The target is a bacterial helix-turn-helix domain-containing protein, of which the sequence here may be a single domain. Its site combines a short N-terminal helix, a largely hydrophobic strand surface and the loops on either side.

Target sequence: MILEEIMSGESLYLEFKRDIPDKSEKYMKTVVAFANGSGGRIVFGIEDRTHEVIGIEQESVFRVMDGITTAICDSCTPMITPIVSMASITDKIVIIVTIQVGGQRPYYITAKGKENGTYIRVSGTTRPADPFVL

The starting design is a helical minibinder of 76 residues: GSSSRQERILRIIMLIIFLQDRGFFDKEIQKLLAEIMKATDKEELNKLFKELIEAVENDPEAKEIVEKVYEEFIKQ

This is the structural model for those sequences.
């Protein structure tokens, strides 16, 4: 995270999620969108609208981090290798998933195929994209 | 206003993540960051941020970022 990202507060590079969704596809759209764009971070354990730090259950943190890593590595074409880390905020643990900008665009969700699985980040939203104009 | 407070909280969260990414895990800094998240008094926030700037002074990039967040979102 660089000075410009912090000072702008732009959600082009950052997405908060209160919980880890049961289905990884719910965050996988944003993963490929960051890879197709300028990179970014997904932070699990923070309420999106209020910025309340909810945290992730300490007993499950390691398992959740491993699960996210595996899901991302297995679900994207070309392959995306995330950097998955944790941070402590107000005695609560959050999980940070860092996606670097991809060098082999277009990136897409493998199971959805290139035409249906390509996404881009537009400001603070993840949107479907045409893979042939990336 | 409430949007100003939310903007401040957002930048403090981003700053915490940044500092931990750079290896600032020691108890002194973690305690400062926790107090900054809880503080509601402007004079208390100013004091805590000056302590944080001192705590990171040996990392010029971290110091610059903490100083700019302080100047833009905290000092006023």
């Amino acid at each position: 995270m660089i000075l410009e990202e912090i000072m702008s507060g732009e959600s082009l590079y950052l997405e908060f999620k209160r919980d880890i969704p049961d289905k990884s596809e719910k965050y996988m759209k944003t993963v490929v969108a960051f890879a197709n764009g300028s990179g970014g971070r997904i932070v699990f354990g923070i309420e999106d609208r209020t910025h309340e730090v909810i945290g992730i259950e300490q007993e499950s943190v390691f398992r959740v981090m491993d699960g996210i890593t595996t899901a991302i590595c297995d679900s994207c074409t070309p392959m995306i290798t995330p950097i998955v880390s944790m941070a402590s905020i107000t005695d609560k643990i959050v999980i940070i998933v860092t996606i670097q900008v991809g060098g082999q665009r277009p990136y897409y969700i493998t199971a959805k195929g290139k035409e249906n699985g390509t996404y881009i980040r537009v400001s603070g939203t993840t949107r479907p994209a045409d893979p042939f104009v990336l | 206003g409430s949007s100003s407070r939310q903007e401040r909280i957002l930048r403090i969260i981003m700053l915490i993540i940044f500092l931990q990414d750079r290896g600032f895990f020691d108890k002194e800094i973690q305690k400062l960051l926790a107090e900054i998240m809880k503080a509601t008094d402007k004079e208390e926030l100013n004091k805590l941020f000056k302590e944080l700037i001192e705590a990171v002074e040996n990392d010029p990039e971290a110091k610059e970022i903490v100083e700019k967040v302080y100047e833009e979102f905290i000092k006023q």

All structures here are computed, and their effects on binding are estimates that no experiment has checked.

The binder's first helix lies across the site, presenting L10, M14, I16, I17 and F18 to nonpolar target residues, while its R11 hydrogen-bonds to the backbone of the target helix. Binder helix 2 meets target T90, and helix 4 covers target L3 and M7. Each mutant is built on and compared with the parent sequence, meaning the best design so far.

I13V+M14A+E64I is expected to hurt binding. Binder M14 rests against target M1, I6 and L14, whereas alanine reaches only L3 and I6. V13 settles on target F16, and position 64 gives up a marginal contact. The binder shifts and R11 loses its backbone hydrogen bonds, possibly because the long methionine helps hold helix 1 in register.

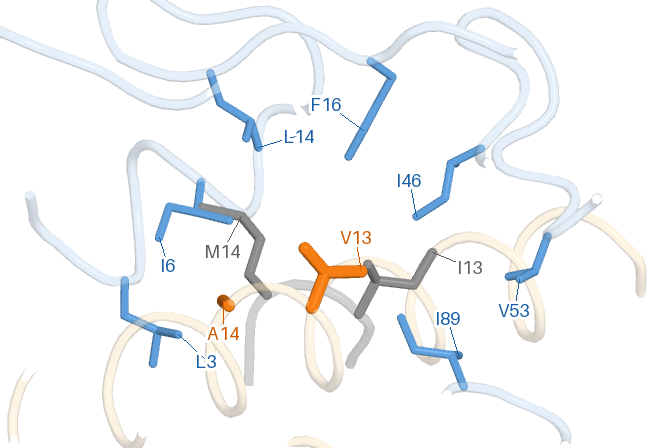
M14A and I13V near target L3, I6, L14 and F16, with old side chains in gray, new ones in orange and target residues in blue. Throughout, dashed lines are the polar contacts of just the one model drawn; the text follows the consensus of the predictions, so the two can differ.

The predicted effect of Q6R+A34N is positive, and this mutant becomes the parent sequence. Where glutamine only grazes a target loop, R6 hydrogen-bonds to its H51 and the backbone of D48 and R49. Across the site, N34 bonds to target D91 and the T90 backbone, which alanine's side chain cannot do. Either polar anchor may outweigh the loss of the salt bridge between binder D21 and target R41.

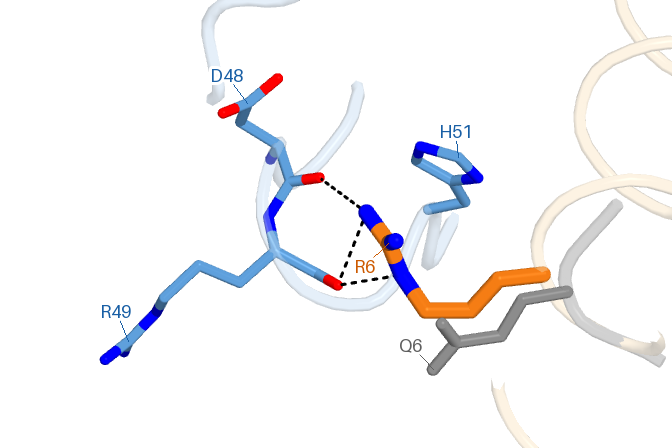
Q6R beside target D48, R49 and H51.

M14Q+I17F is predicted to be very damaging. In the parent sequence, M14 contacts target E5, I6 and L14, and I17 contacts target V43 and I96. The mutant cannot be placed reliably, so its contacts are unknown. A polar amide and a bulky ring arriving together may disrupt this hydrophobic center.

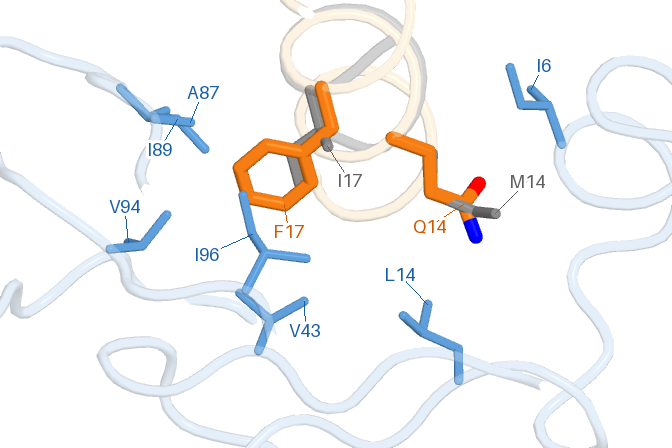
I17F and M14Q, overlaid on the parent pose, near target I6, L14, V43 and I96.

F24L+F25Y+V66A is expected to help and is carried forward. None of the original residues touches the target consistently, and neither does L24 or A66. Y25, in the loop after helix 1, gains a hydrogen bond to the backbone of target S88, while binder Q20 moves from that backbone to target M86. The added hydroxyl is a plausible contributor, although the other edits could act within the binder.

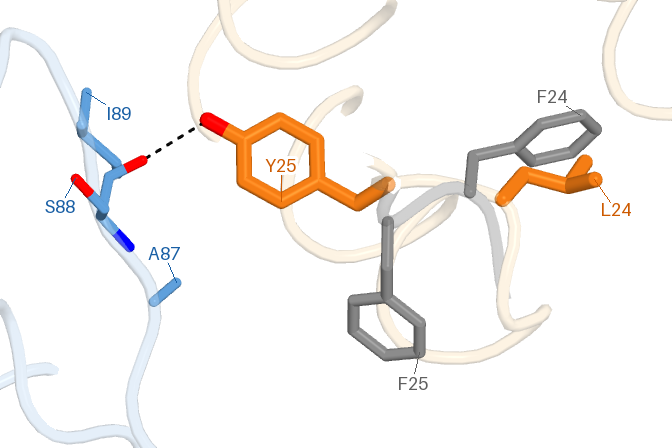
F25Y and F24L near target A87, S88 and I89, with the old binder overlaid on the new pose.

For I13W+K38R, the predicted effect is strongly negative. Tryptophan keeps target I46 and reaches V53, I89 and V94, but leaves F16. R38 preserves lysine's salt bridge to target D91 and adds contact with T90. Although binder R6 loses a hydrogen bond to target H51, the contacts do not readily explain so large a setback. The indole may be too big for this spot.

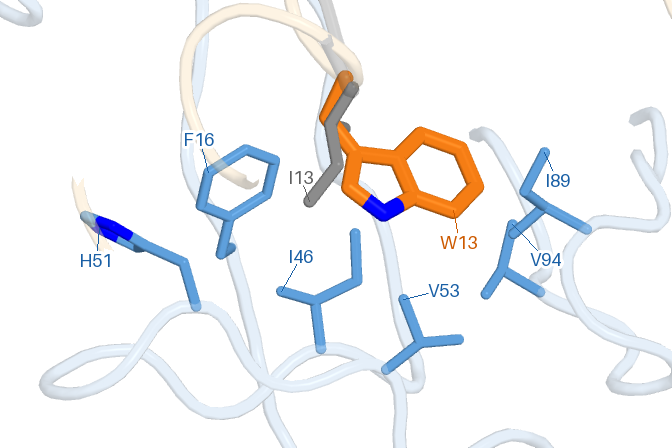
I13W among target F16, I46, V53, I89 and V94.

N34P+V69F is expected to hurt badly. P34 stays against target T90 but loses the hydrogen bond to its backbone, and proline may also distort helix 2. F69 presses on target I6 and M7, which valine hardly reaches, while binder R11 loses its bond to the target S8 backbone. Crowding near the target helix is thus another possible cause.

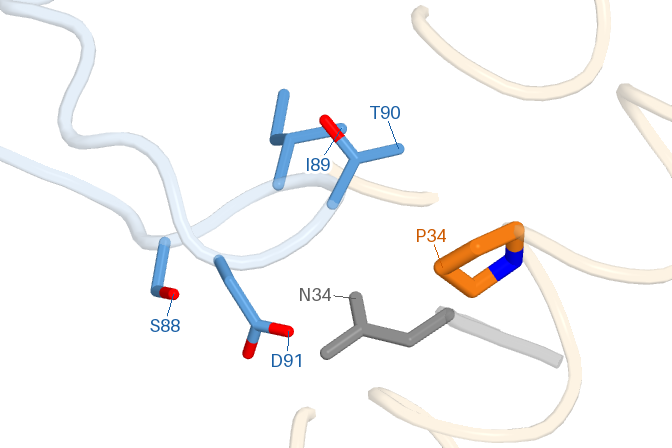
N34P beside target S88, I89, T90 and D91.

I16N+F18Y has a strongly negative predicted effect. Binder I16 lies against target I89, a natural pairing of branched hydrocarbons, and asparagine makes only glancing contact there. Y18 keeps target I6 but trades M1 for I2. Both edits add polarity next to nonpolar surface, which may cost more in shed water than new hydrogen bonds elsewhere return.

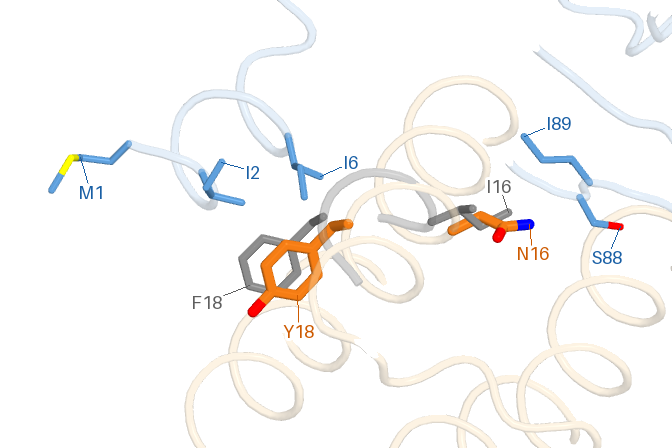
F18Y and I16N with target M1, I2, I6, S88 and I89.

R6D+I17L is predicted to be tolerated, with no gain, so the parent sequence stays. Aspartate gives up arginine's hydrogen bonds and simply leans on target T50. Position 17 moves from target R41 to the hydrophobic M1, L14 and I96. Better packing by leucine may offset the lost bonds, or those bonds may be worth little.

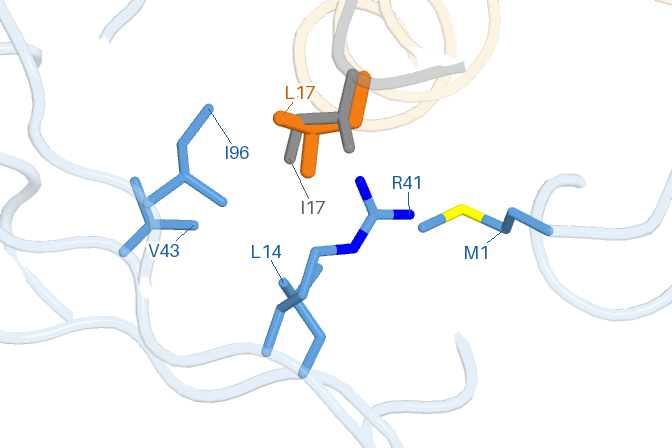
I17L near target M1, L14, R41 and I96.

I13V+M37A is predicted to be advantageous and gives the next parent sequence. Valine keeps target F16 while releasing I46, and A37 only brushes target T90, where methionine made firm contact. Binder I9 now reaches target V53, and binder I16 reaches target A87, so the smaller side chains may let the helices seat better. I13V also appears in the first mutant, which suggests that its companions there caused that setback.

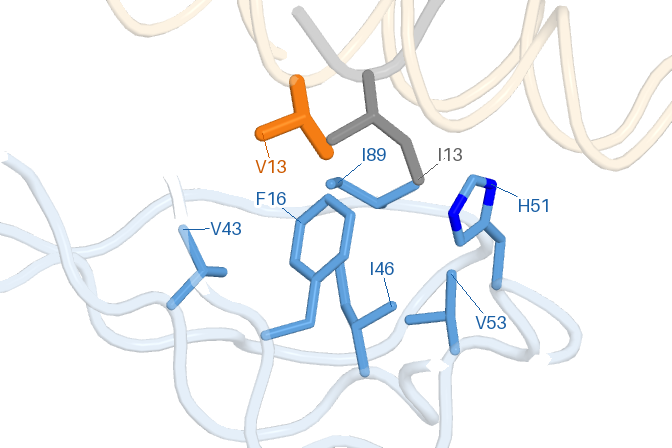
I13V among target F16, I46, H51 and V53.

The predicted effect of R6K+R11Y is neutral, and the edits are not kept. Lysine retains arginine's contacts with target T50 and H51 and bonds to the R49 backbone, as suits another long, cationic side chain. Y11 exchanges hydrogen bonds to the backbone of target I6, M7 and S8 for packing against M7. Those bonds appear replaceable in this setting.

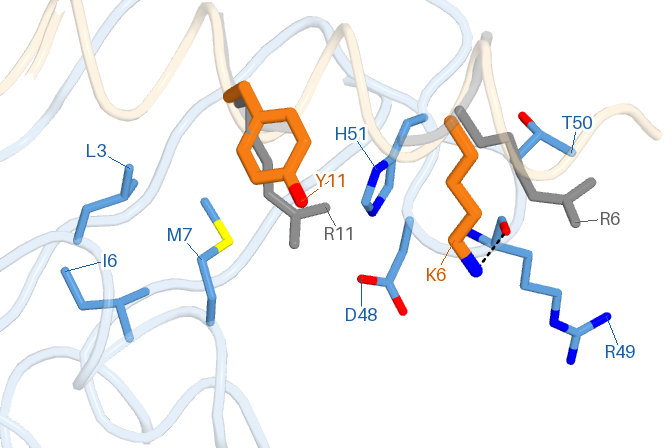
R6K and R11Y with target I6, M7, R49, T50 and H51.

R6T+I17F+K68M is expected to hurt. T6 still touches target H51 and bonds to the T50 backbone. F17 keeps target R41 and I96 and exchanges M1 for L14 and V43, while M68 holds target L3 but loses M7. As in M14Q+I17F, a rigid ring may fit position 17 less well than an aliphatic chain, though neither mutant isolates it.

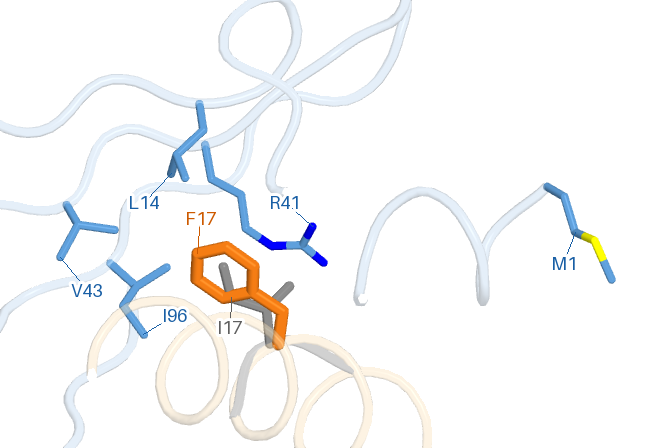
I17F with target M1, L14, R41, V43 and I96.

Y25F+E64N is expected to make little difference and is set aside. F25 stays on target A87 but, lacking the hydroxyl, loses the S88 backbone bond, which binder Q30 picks up. Position 64 remains at the fringe of target L3. The tyrosine's bond seems dispensable, at least when another donor can step in.

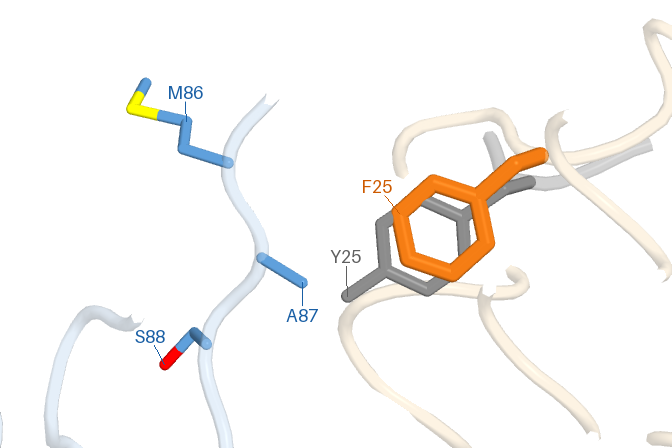
Y25F beside target M86, A87 and S88.

R6Y+I9K is predicted to be highly damaging. Tyrosine stays against target H51 but loses the hydrogen bond to it and the contact with T50. Binder I9 covers target H51 and V53, whereas lysine scarcely meets the loop. Replacing that hydrophobic cover with a charge may loosen the interface more widely, since binder I16 and Y25 also leave target A87.

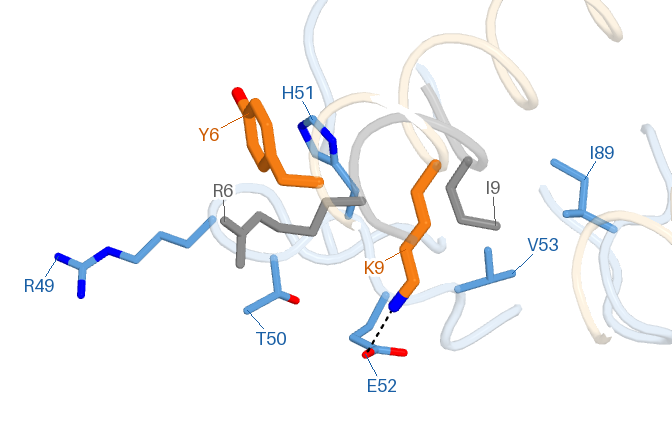
R6Y and I9K near target T50, H51 and V53.

With I16F+D21Q+E35Q, the predicted effect is sharply negative. Phenylalanine keeps target I89 but loses A87. Neutral Q21 cannot form the salt bridge to target R41 that D21 has regained in the parent sequence. E35Q removes a negative charge near target D91, which should ease repulsion, but any benefit seems overwhelmed by the altered packing, the lost ion pair or both.

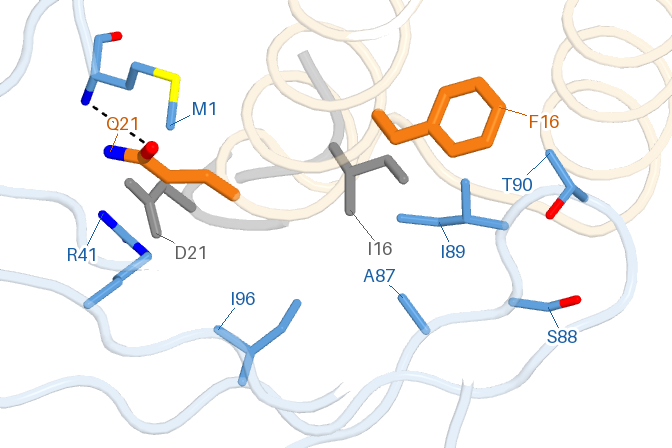
I16F and D21Q with target M1, R41, A87 and I89.

Q20E+K38Q+F73Y is expected to hurt greatly. Binder Q20 bonds to target S85 and the M86 backbone; glutamate, which lacks the amide donor, keeps neither bond. Q38 reduces the salt bridge with target D91 to a hydrogen bond, while Y73 stays on target M7 and adds a backbone bond. The weakened polar pairings are the likelier cause.

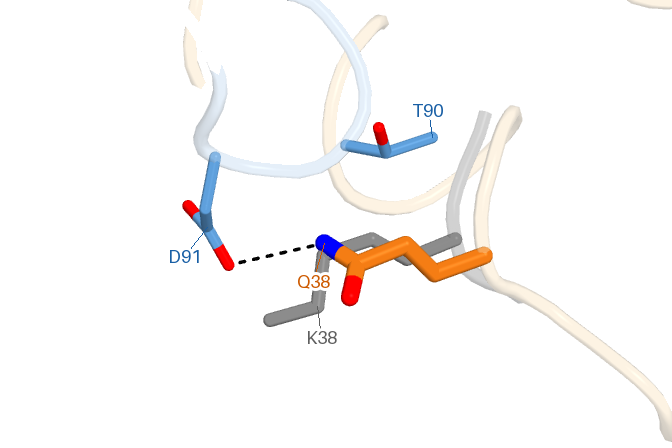
K38Q beside target T90 and D91.

Q30S+I65V+F73L is predicted to be tolerated, leaving the parent sequence unchanged. Each side chain shrinks: S30 largely withdraws from target S88, V65 still contacts target L3 and I6, and L73 lets go of target M7. The lost peripheral contacts may contribute little, or new hydrogen bonds from binder R6 may compensate.

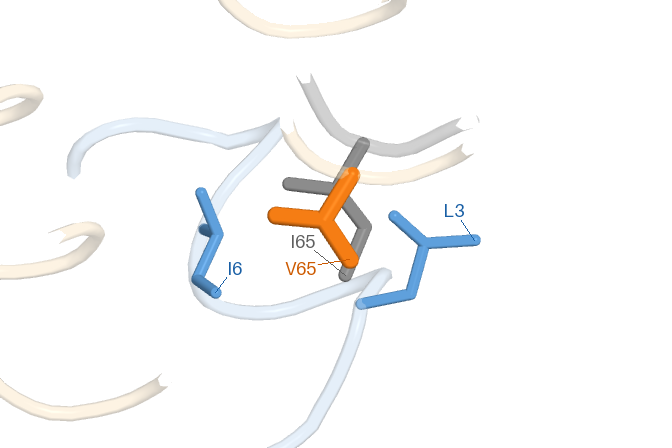
I65V next to target L3 and I6.

Q30L+E64I+F73Y has essentially no predicted effect and is not adopted. Leucine rests on target S88 as glutamine does, I64 drops a faint contact with target L3, and Y73 again adds a bond to the target M7 backbone. Tolerance here points toward Q20E or K38Q as the problem in Q20E+K38Q+F73Y, and toward M14A in the first mutant.

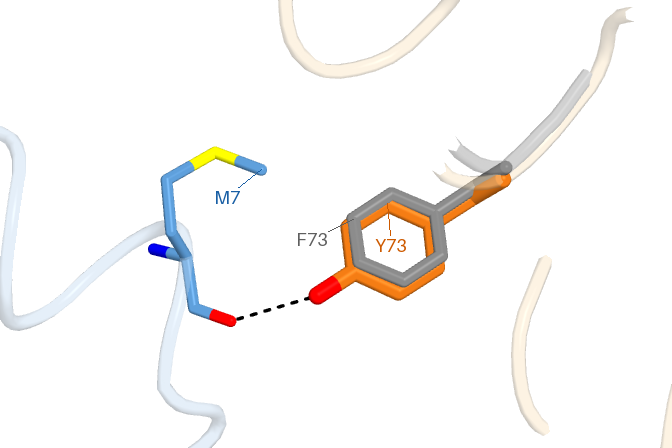
F73Y next to target M7.

R6N+I16M is predicted to be severely damaging. N6 bonds to the backbone of target T50 but loses H51. Methionine contacts target A87 and I89 just as isoleucine does, yet binder I9 leaves target H51 and V53, and binder V13 moves from target F16 to I46 and I89. Either edit could be unsettling helix 1.

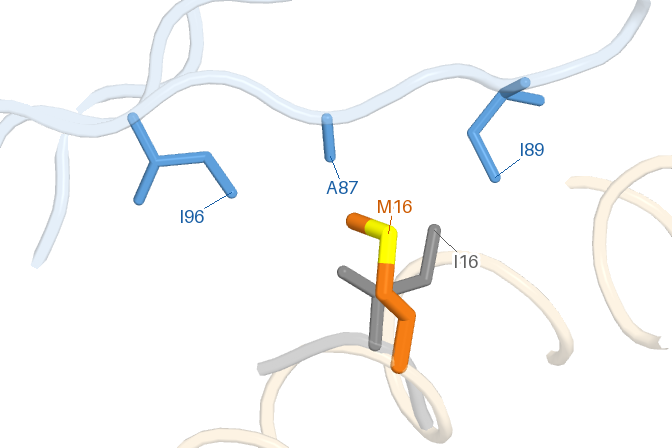
I16M near target A87, I89 and I96.

The best design overall is the parent sequence produced by I13V+M37A. It carries Q6R+I13V+F24L+F25Y+A34N+M37A+V66A and is predicted to bind far better than the starting design.

Its sequence is: GSSSRRERILRIVMLIIFLQDRGLYDKEIQKLLNEIAKATDKEELNKLFKELIEAVENDPEAKEIAEKVYEEFIKQ

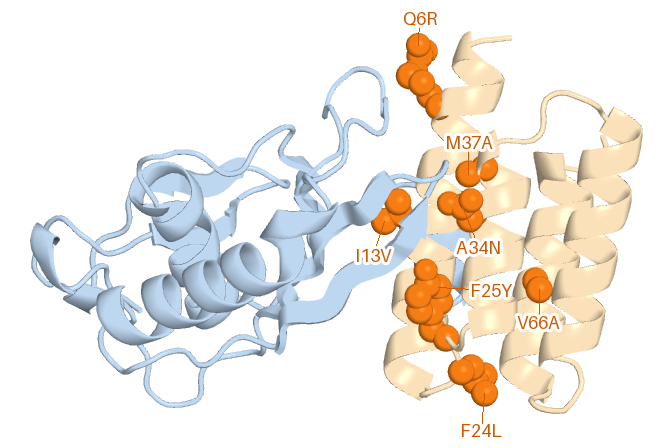
The whole final complex, with the target in pale blue, the binder in pale orange and side chains that differ from the start as orange spheres.

The predictions favor a binder whose first helix lays a mostly aliphatic face across the site, although every mutant combines edits and single-position preferences are inferred. At the center, binder L10 and a compact V13 meet target F16, M14 reaches target I6 and L14, and isoleucine or leucine at 17 covers target I96. On the flanks, binder I9 covers target H51 and V53, and binder I16 sits on target A87 and I89. Every mutant that replaces I16 fares much worse.

Around this core, the predictions favor matched polar partners: binder Q20 for target S85 and M86, binder D21 for target R41, and binder N34 and K38 for the target loop at T90 and D91. Arginine or lysine suits binder position 6, though aspartate is tolerated alongside I17L, and alanine suffices at 37. Positions 11, 25, 30, 64, 65 and 73 accept some variation. The changes to avoid are those found in mutants with weaker predicted binding: large rings at 13, 16 or 17, a short or polar residue at 14, charge or polarity at 9 or 16, proline in helix 2, and loss of the polar pairings at 20, 21 and 38.